# Designing a nanobody against a DUF7079 protein

The target was a DUF7079 domain-containing protein from Pseudomonadota, possibly a single domain of the full protein.

Target sequence: MGGQLDQRELWLALSYLFVDNEVDYVQIAAVAKSYSMVDVEDALFKMVAPVCIFNFFVSVPPIWFCFDREQLFSDIDSLIEKRAKQGPLGKCFTAVGERVLRFLGSDDWAELKAEIERANQKWG

The site combined helices and loops, with aromatic and aliphatic side chains accompanied by several acidic ones. The binder was a nanobody (VHH) of 116 residues.

Starting sequence: QLQLVESGGGLVQAGGSLRLSCTASGSTLEMGWFRQGPGKEREFVAVIIVSSGSTYYVDSVKGRFTISRDNAKNTLYLQMNSLKSEDTAVYYCAAFPLTKTLRIYWGKGTRVTVSS

The two are predicted to dock like this:
């Protein structure tokens, strides 16, 4: 799955969800509005959240590297490479993990999505 | 809202030891320590998975730092031994709470200064 040009800027913006107690959804949406809603949702739950949140299944060492753009990109690249080598059991764990993240993050995603939609609306 | 309060920072000579504490206002799934040195980005130091007790450390502190937790007090510790000047930073406690959220919660930080 090849990324779009500038996917990394989307990853960086989404990582801001994890770096402070107060989330500035307007700031994140200003970058995210340039991407399709499907791409933003996938980037958040398949790429950024798994790298920024500790994994309860201790078999993969989780690393919170949301603060250094180069480390964030390297961690996501490593995750992608690891997933390409997964067998059927590993793929199942990845799918379950993504569903858990989507459940846990549904309120956070709803807030971001609403702000992205607001940023794209024109004065009527 | 989950609140995290760090303590235990201070000035210490190289080769010395220091113990940081972080008290959480509620239950957590994971807790960890990050640090931000002068002119640097905040970086990962150590994490403990509350349910299993499993720990993980950044390579630069392995063998010198020990993360631990007192479950009864909701208190996280970082025992820092053999301190080096490179360990000088503001140390932040972080937690992933036992609630429905994707969010990570952060303390305000405690300063550690290692003098030569």
């Amino acid at each position: 799955m090849g990324g779009q040009l500038d996917q990394r800027e989307l990853w960086l913006a989404l990582s801001y969800l994890f770096v402070d107690n107060e989330v500035d959804y307007v700031q994140i949406a200003a970058v995210a509005k340039s991407y399709s809603m499907v791409d933003v949702e996938d980037a958040l739950f398949k790429m950024v959240a798994p790298v920024c949140i500790f994994n309860f299944f201790v078999s993969v060492p989780p690393i919170w590297f949301c603060f250094d753009r180069e480390q964030l990109f390297s961690d996501i690249d490593s995750l992608i490479e690891k997933r390409a080598k997964q067998g059927p059991l590993g793929k199942c764990f990845t799918a379950v993990g993504e569903r858990v993240l989507r459940f846990l993050g549904s309120d956070d995603w709803a807030e971001l999505k609403a702000e992205i939609e607001r940023a794209n609306q024109k004065w009527g | 809202q989950l609140q995290l309060v760090e303590s235990g920072g201070g000035l210490v000579q190289a080769g010395g030891s220091l113990r940081l504490s972080c008290t959480a206002s509620g239950s957590t799934l994971e807790m960890g320590w990050f640090r931000q040195g002068p002119g640097k980005e905040r970086e990962f130091v150590a994490v403990i998975i509350v349910s299993s007790g499993s720990t993980y450390y950044v390579d630069s502190v392995k063998g010198r730092f020990t993360i631990s937790r007192d479950n009864a007090k909701n208190t996280l510790y970082l025992q820092m031994n053999s301190l080096k000047s490179e360990d000088t930073a503001v140390y932040y406690c972080a937690a992933f709470p036992l609630t429905k959220t994707l969010r990570i919660y952060w303390g305000k930080g405690t300063r550690v200064t290692v003098s030569s």

Residues are numbered sequentially along each chain, without an antibody numbering scheme. Nothing here was measured; every structure and every effect on binding was predicted. At each step, a script made several replacements in the incumbent, the best design so far, and the variant was compared with it.

## Step 1: L29F/A94L

Binder Leu29, which rested against target Phe56, became aromatic, while binder Ala94, with no steady target contact, grew to leucine. Predicted binding was weaker, and the starting design remained the incumbent. The variant could not be placed reliably on the target, so its contacts offered no explanation.

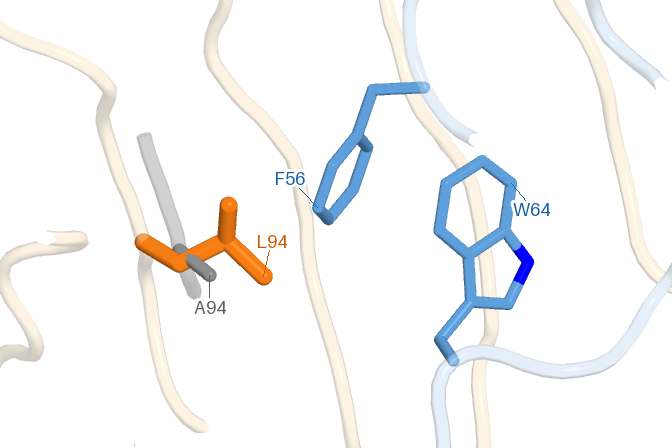
Binder replacement A94L with target Phe56 and Trp64, the old side chain in gray, the new one in orange and target residues in blue. The close-ups each come from a single predicted structure, whose polar contacts are dashed; the text counts only contacts that most of the models share.

## Step 2: Y56L/F96Y

Leucine replaced binder Tyr56, which lay against target Pro61. Binder Phe96, in contact with target Ile53 and Leu104, gained a hydroxyl. Computed binding went down sharply, and the pair was dropped. No dependable model of the complex emerged. Losing a ring against proline or putting a polar group among aliphatic side chains could each have been costly.

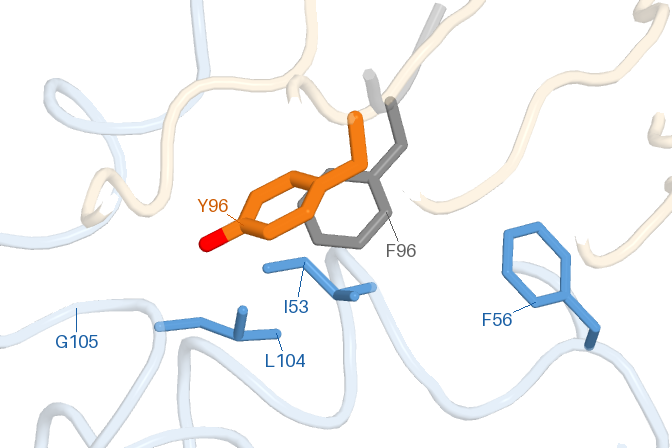
Binder replacement F96Y with target Ile53, Phe56 and Leu104.

## Step 3: V47I/I104L

Binder Val47, which touched target Phe54, gained a carbon, and binder Ile104, which touched target Phe18, became its isomer leucine. Predicted binding was much weaker, so neither was kept. The binding geometry was uncertain. Since both side chains stayed hydrophobic, size or shape probably mattered at one or both positions.

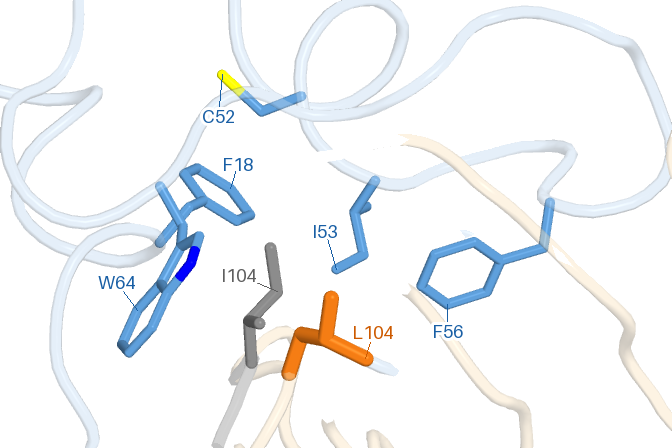
Binder replacement I104L with target Phe18, Cys52, Ile53 and Trp64.

## Step 4: S54K/T101I/I104V

In the binder, Ser54 had no steady partner, Thr101 grazed target Leu104 and Asp108, and Ile104 leaned on target Phe18. With these replacements, computed binding fell far below the incumbent's. There was no trustworthy arrangement to inspect, and the added charge, the lost threonine hydroxyl and the shortened hydrophobic side chain could not be judged separately.

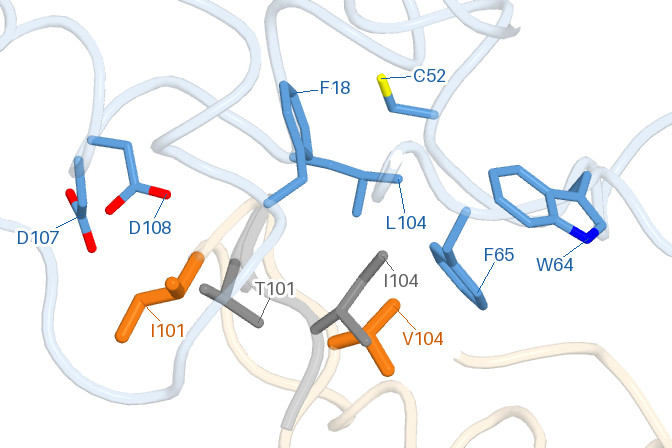
Binder replacements I104V/T101I with target Phe18, Leu104 and Asp108.

## Step 5: L102F/I104F

Phenylalanine replaced binder Leu102 and Ile104, both in contact with target Phe18. The leucine also met target Leu44, Phe45 and Gly105, and its backbone hydrogen-bonded to target Asp108. The variant was discarded because predicted binding was far weaker. Its position on the target was unresolved, but the rings may have been too bulky for a space that held aliphatic side chains.

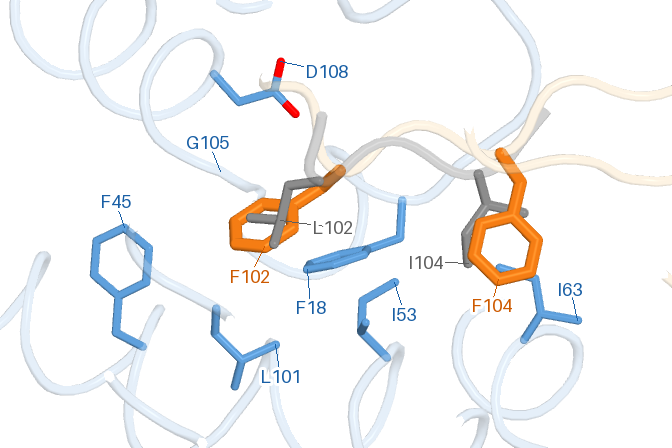
Binder replacements L102F/I104F with target Phe18, Phe45, Ile53 and Gly105.

## Step 6: Y56W/A95L/I104T

Binder Tyr56, against target Pro61, received a larger ring system, and binder Ala95, without a steady contact, became leucine. Binder Ile104, against target Phe18, became threonine. Computed binding went down, and the starting design stayed. No reliable contacts could be read, although a small polar residue would plausibly cover the target phenylalanine less well.

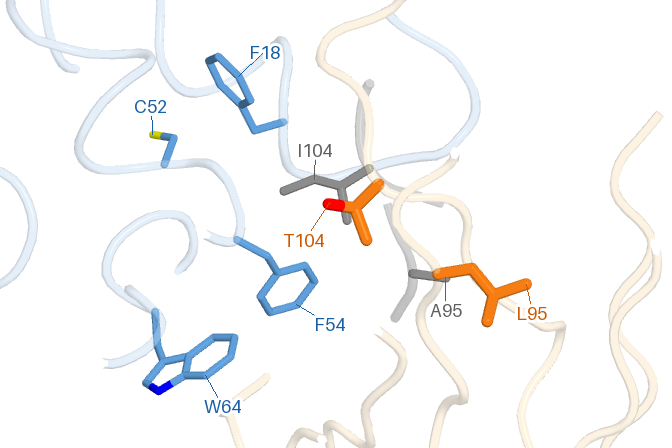
Binder replacements I104T/A95L with target Phe18, Cys52, Phe54 and Trp64.

## Step 7: S54T/Y56W/F96H

Binder Ser54 made no lasting contact, binder Tyr56 touched target Pro61, and binder Phe96 touched target Ile53 and Leu104. Predicted binding was stronger after these replacements, and the variant became the incumbent.

Binder Thr54 still lacked a steady partner, and Trp56 kept the contact with target Pro61. Binder His96 lay against target Phe54 instead of the former partners, while binder Leu102 picked up target Leu104. A broader ring against proline may have helped, but Y56W had also been part of step 6, and no replacement could be credited alone.

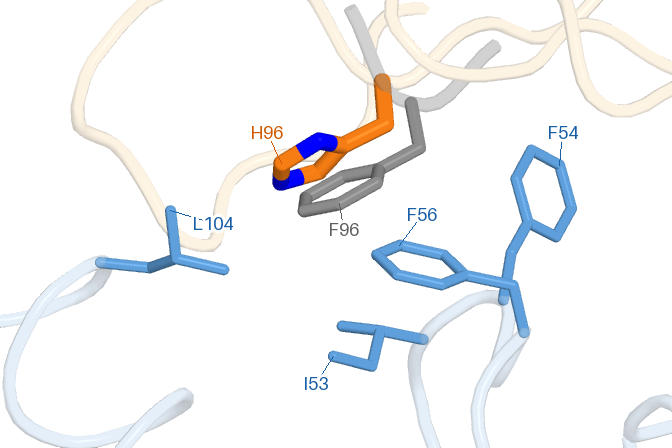
Binder replacement F96H with target Ile53, Phe54, Phe56 and Leu104.

## Step 8: T101S/R103Y

In the new incumbent, binder Thr101 shared a backbone hydrogen bond with target Leu104 and also hydrogen-bonded to target Asp108. Binder Arg103 bonded to the backbone of target Asn21 and touched target Val23. Computed binding dropped steeply, and both replacements were set aside. The complex was too uncertain to interpret, though removing a positive charge beside an acidic target loop was a possible cause.

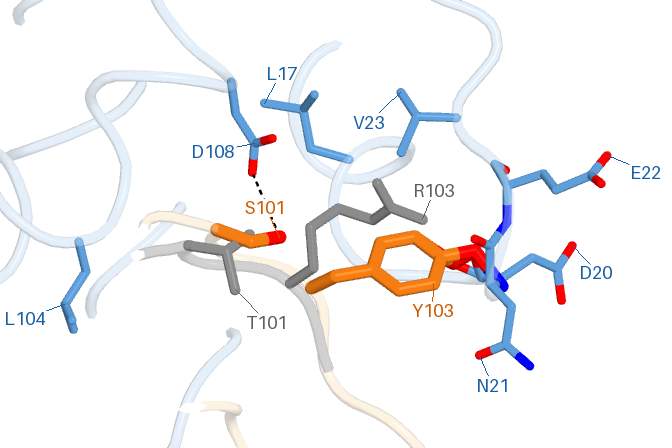
Binder replacements R103Y/T101S with target Asp20, Asn21, Glu22, Val23 and Asp108.

## Step 9: E30W/H96F

Binder Glu30 and His96 both lay against target Phe54. The first became tryptophan and the second returned to phenylalanine. Computed binding went up greatly, giving a new incumbent that also retained S54T/Y56W.

Binder Trp30 hydrogen-bonded to the backbone of target Ile53 and covered target Phe56, and binder Phe96 regained target Ile53 and Leu104. Binder Val47 switched from target Phe54 to Phe56, and binder Leu102 gained target Leu44 and Ala49. A close approach of like charges, binder Glu41 and target Asp68, disappeared, as did a contact between binder Phe44 and target Ile63. Tryptophan offers both a broad nonpolar face and a hydrogen-bond donor, which probably suited this aromatic patch better than a carboxylate, although its effect was not separated from the reversion.

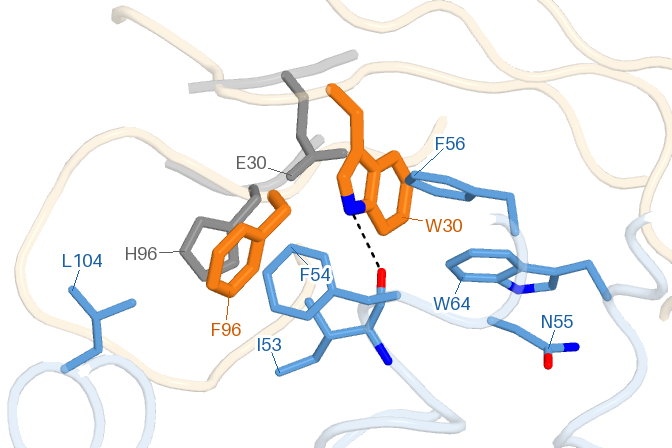
Binder replacements E30W/H96F with target Ile53, Phe54, Phe56 and Leu104.

## Step 10: W30S/F96L/L102F

Binder Trp30 engaged target Ile53 and Phe56, and binder Phe96 met target Ile53 and Leu104. Binder Leu102 sat in a pocket formed by target Phe18, Leu44, Phe45, Ala49, Ile53, Leu101 and Gly105. Replacing them made predicted binding much weaker, and the incumbent held. No clear binding mode was found; lost aromatic surface and a crowded pocket were both plausible reasons.

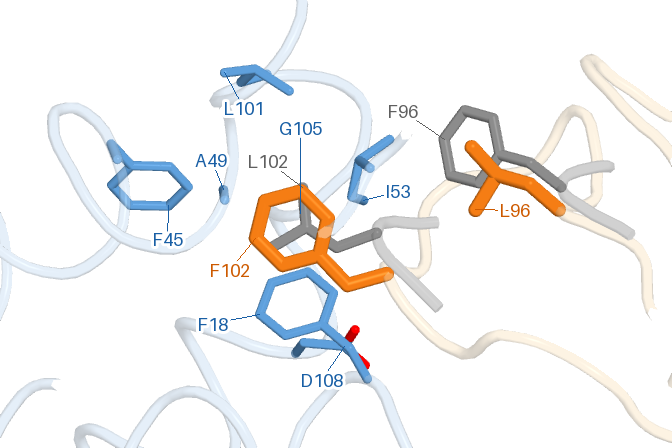
Binder replacements L102F/F96L with target Phe18, Phe45, Ala49 and Ile53.

## Step 11: L29H/F96Y

Histidine replaced binder Leu29, which only brushed target Phe54, and tyrosine replaced binder Phe96, which contacted target Ile53 and Leu104. Computed binding went down, so the pair was not carried forward.

Both new rings touched target Phe56, and the tyrosine kept target Ile53 but lost Leu104. Meanwhile, binder Trp30 and Val47 came off target Phe56, and the tryptophan lost its hydrogen bond. The new contacts seemed to have displaced more useful ones.

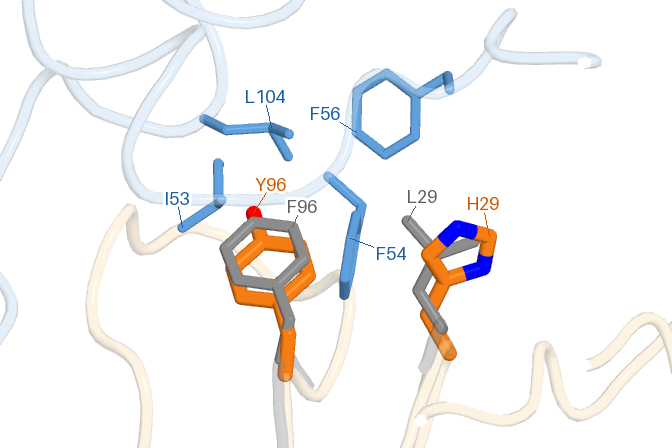
Binder replacements F96Y/L29H with target Ile53, Phe54, Phe56 and Leu104.

## Step 12: W56Y/L102F

Binder Trp56, by now against target Pro62, reverted to tyrosine, and binder Leu102, in the pocket lined by target Phe18 and Phe45, became phenylalanine. Predicted binding was far weaker than the incumbent's, and the variant had no well-defined placement. Overfilling of the pocket was again a reasonable guess, though the smaller ring at binder position 56 may have contributed.

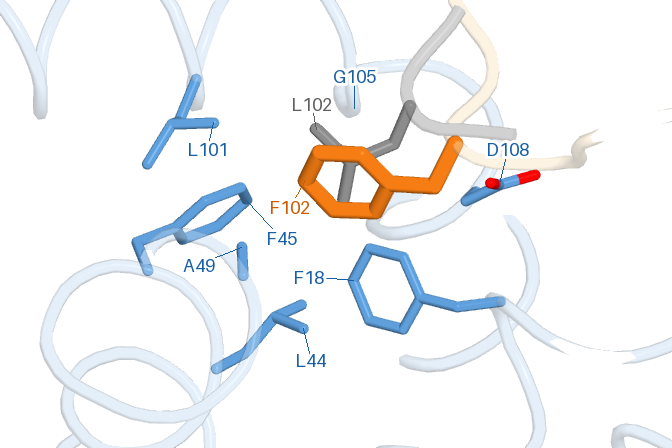
Binder replacement L102F with target Phe18, Leu44, Phe45 and Ala49.

## Step 13: K100R/T101S

Binder Lys100 lay along target Phe103 and Leu104, hydrogen-bonded to target Ser106 and formed a salt bridge with target Asp107. Binder Thr101 bonded to target Leu104 and Asp108. Weaker predicted binding left the incumbent in place.

Binder Arg100 preserved the lysine's contacts and added a hydrogen bond to the backbone of target Phe103. Binder Ser101 kept the backbone bond but lost the one to target Asp108, which binder Arg103 now touched. Threonine's methyl group may have helped orient its hydroxyl, although a cost from K100R could not be excluded.

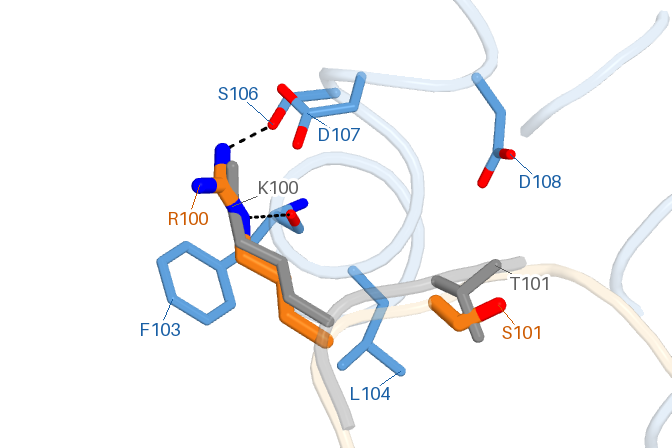
Binder replacements K100R/T101S with target Phe103, Leu104, Asp107 and Asp108.

## Step 14: K100R/I104V

Binder Lys100, which spanned target Phe103, Leu104, Ser106 and Asp107, became arginine. Binder Ile104, against target Phe18 and Ile53, lost a carbon. Computed binding went down a long way, and the variant was dropped.

The arginine reproduced the lysine's contacts, but the valine only skimmed target Phe18, Asp20, Asn21 and Ile53. Binder Trp30 lost its hydrogen bond and moved from target Phe56 to Phe54, and binder Val47 also left target Phe56. Looser packing around the valine was the likelier cause, though it was not tested alone.

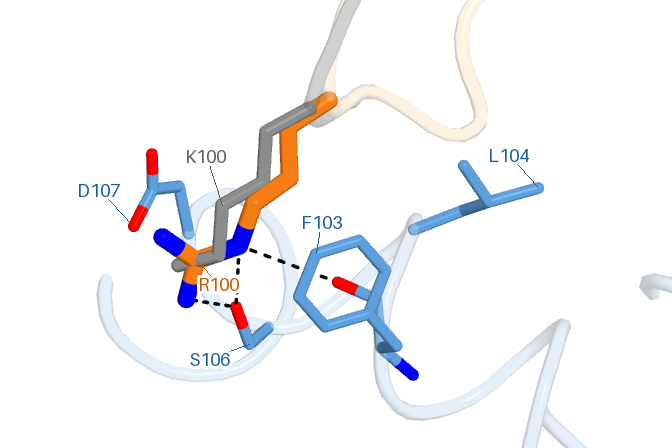
Binder replacement K100R with target Phe103, Leu104, Ser106 and Asp107.

## Step 15: V47M/K100L/I104L

Binder Val47 touched target Phe56, binder Lys100 paired with target Asp107, and binder Ile104 met target Phe18 and Ile53. None of these replacements was kept, as predicted binding was much weaker. The complex could not be modelled with confidence. Leucine cannot form a salt bridge, and the altered hydrophobic shapes may have added to that loss.

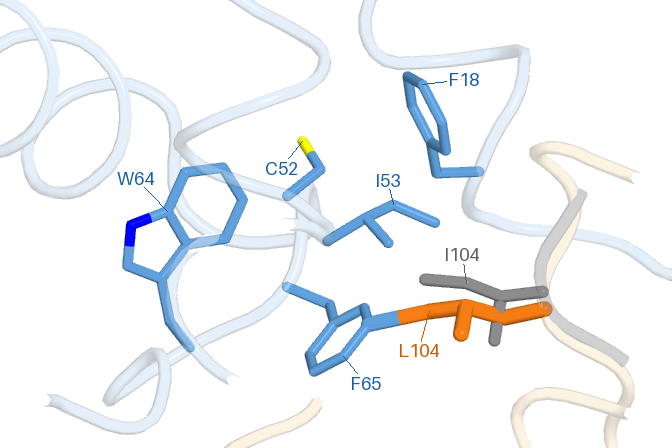
Binder replacement I104L with target Phe18, Cys52, Ile53 and Trp64.

## Step 16: F96Y/L102F

Binder Phe96, against target Ile53 and Leu104, became tyrosine, and binder Leu102, among target Phe18, Phe45 and their neighbours, became phenylalanine. Computed binding fell heavily, leaving the incumbent unchanged. Like the earlier variants carrying L102F, this one lacked a credible bound structure, consistent with a pocket too tight for the ring.

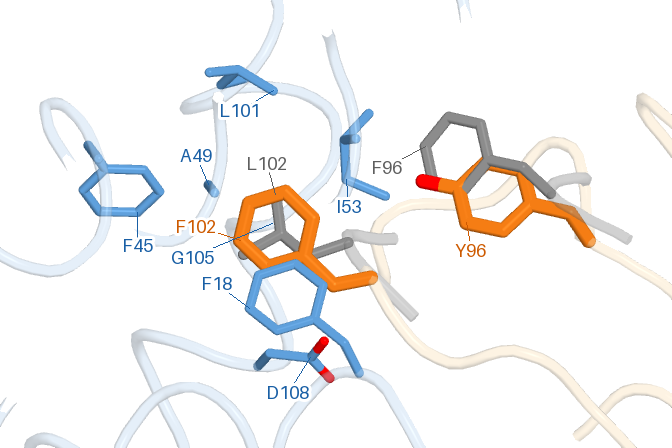
Binder replacements L102F/F96Y with target Phe18, Phe45, Ala49 and Ile53.

## Step 17: I49M/R103S

Binder Ile49 rested on target Phe56 and Phe57, while binder Arg103 reached target Val23 and the backbone of target Asn21. Predicted binding was far weaker with methionine and serine, and both were discarded.

Binder Met49 found no steady partner, and binder Ser103 bonded to the backbone of target Leu17 instead. New hydrogen bonds formed with the backbone of target Phe18 and Val19, but binder Trp30 lost its own, binder Lys100 left target Leu104, and binder Leu102 left target Phe45. The added bonds apparently did not repay the lost packing and charge.

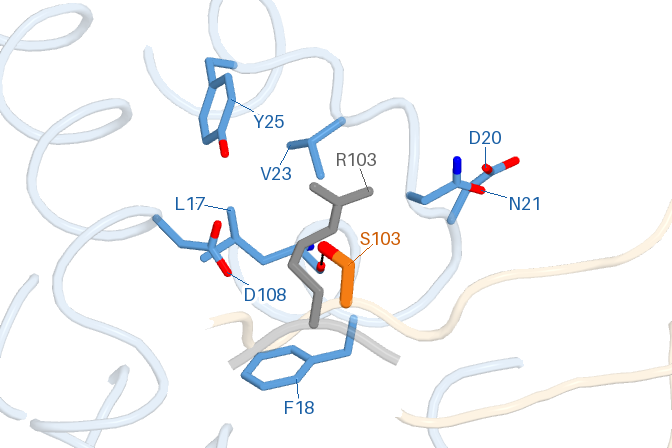
Binder replacement R103S with target Leu17, Asn21 and Val23.

## Step 18: T101R/I104K

Positively charged residues replaced binder Thr101, bonded to target Leu104 and Asp108, and binder Ile104, against target Phe18 and Ile53. Computed binding went down sharply, and the incumbent stood.

Binder Arg101 formed salt bridges with target Asp108 and Glu111 and a hydrogen bond with target Tyr25. Binder Lys104, however, made only a backbone hydrogen bond with target Phe18. Binder Trp30 and Val47 lost target Phe56, and binder Arg42 lost target Phe67. Charged groups pay a price for shedding water, and the new ion pairs probably could not offset the missing hydrophobic contacts.

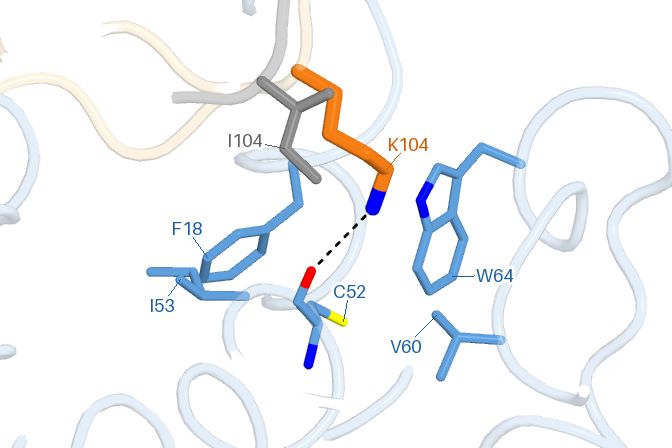
Binder replacement I104K with target Phe18, Cys52, Ile53 and Trp64.

## The final design: E30W/S54T/Y56W

The best design was the one from step 9. Its predicted binding was much stronger than the starting design's, and its interface was modelled with moderate confidence.

Final sequence: QLQLVESGGGLVQAGGSLRLSCTASGSTLWMGWFRQGPGKEREFVAVIIVSSGTTWYVDSVKGRFTISRDNAKNTLYLQMNSLKSEDTAVYYCAAFPLTKTLRIYWGKGTRVTVSS

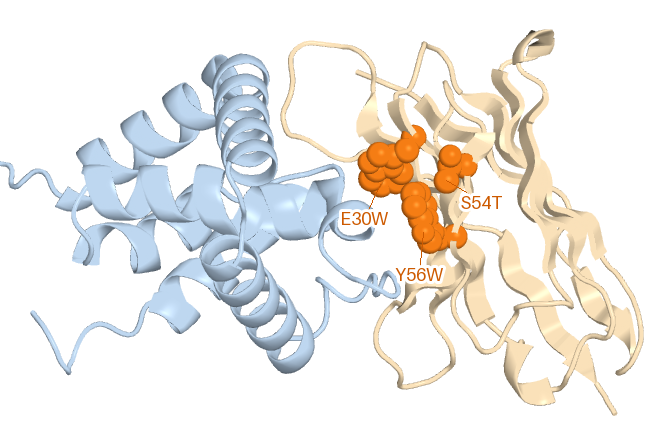
The whole final complex, with the target in pale blue, the binder in pale orange and side chains that differ from the start as orange spheres.

## What this target wants from a binder

The predictions favored a closely fitted hydrophobic centre: binder Leu102 in the pocket around target Phe18, Phe45 and Ala49, binder Ile104 against target Phe18 and Ile53, and binder Phe96 against target Ile53 and Leu104. Around it, they favored binder Trp30, Val47 and Ile49 on target Phe56, and binder Trp56 against a target proline. Binder Phe34, Arg42, Phe44 and Trp106 also contacted the target's loops but were never varied, and binder Thr54 had no evident role.

Among polar residues, the preferred design had binder Lys100 paired with target Asp107, binder Thr101 bonded to target Asp108, and binder Arg103 reaching the backbone of target Asn21.

In the binder, the predictions argued against phenylalanine at 102, tyrosine at 96, loss of arginine at 103 and every alternative tried at 104. Because replacements always came in groups, these preferences remained inferences. More broadly, the predictions favored keeping the packing on target Phe18 and Phe56 over trading it for extra hydrogen bonds or salt bridges.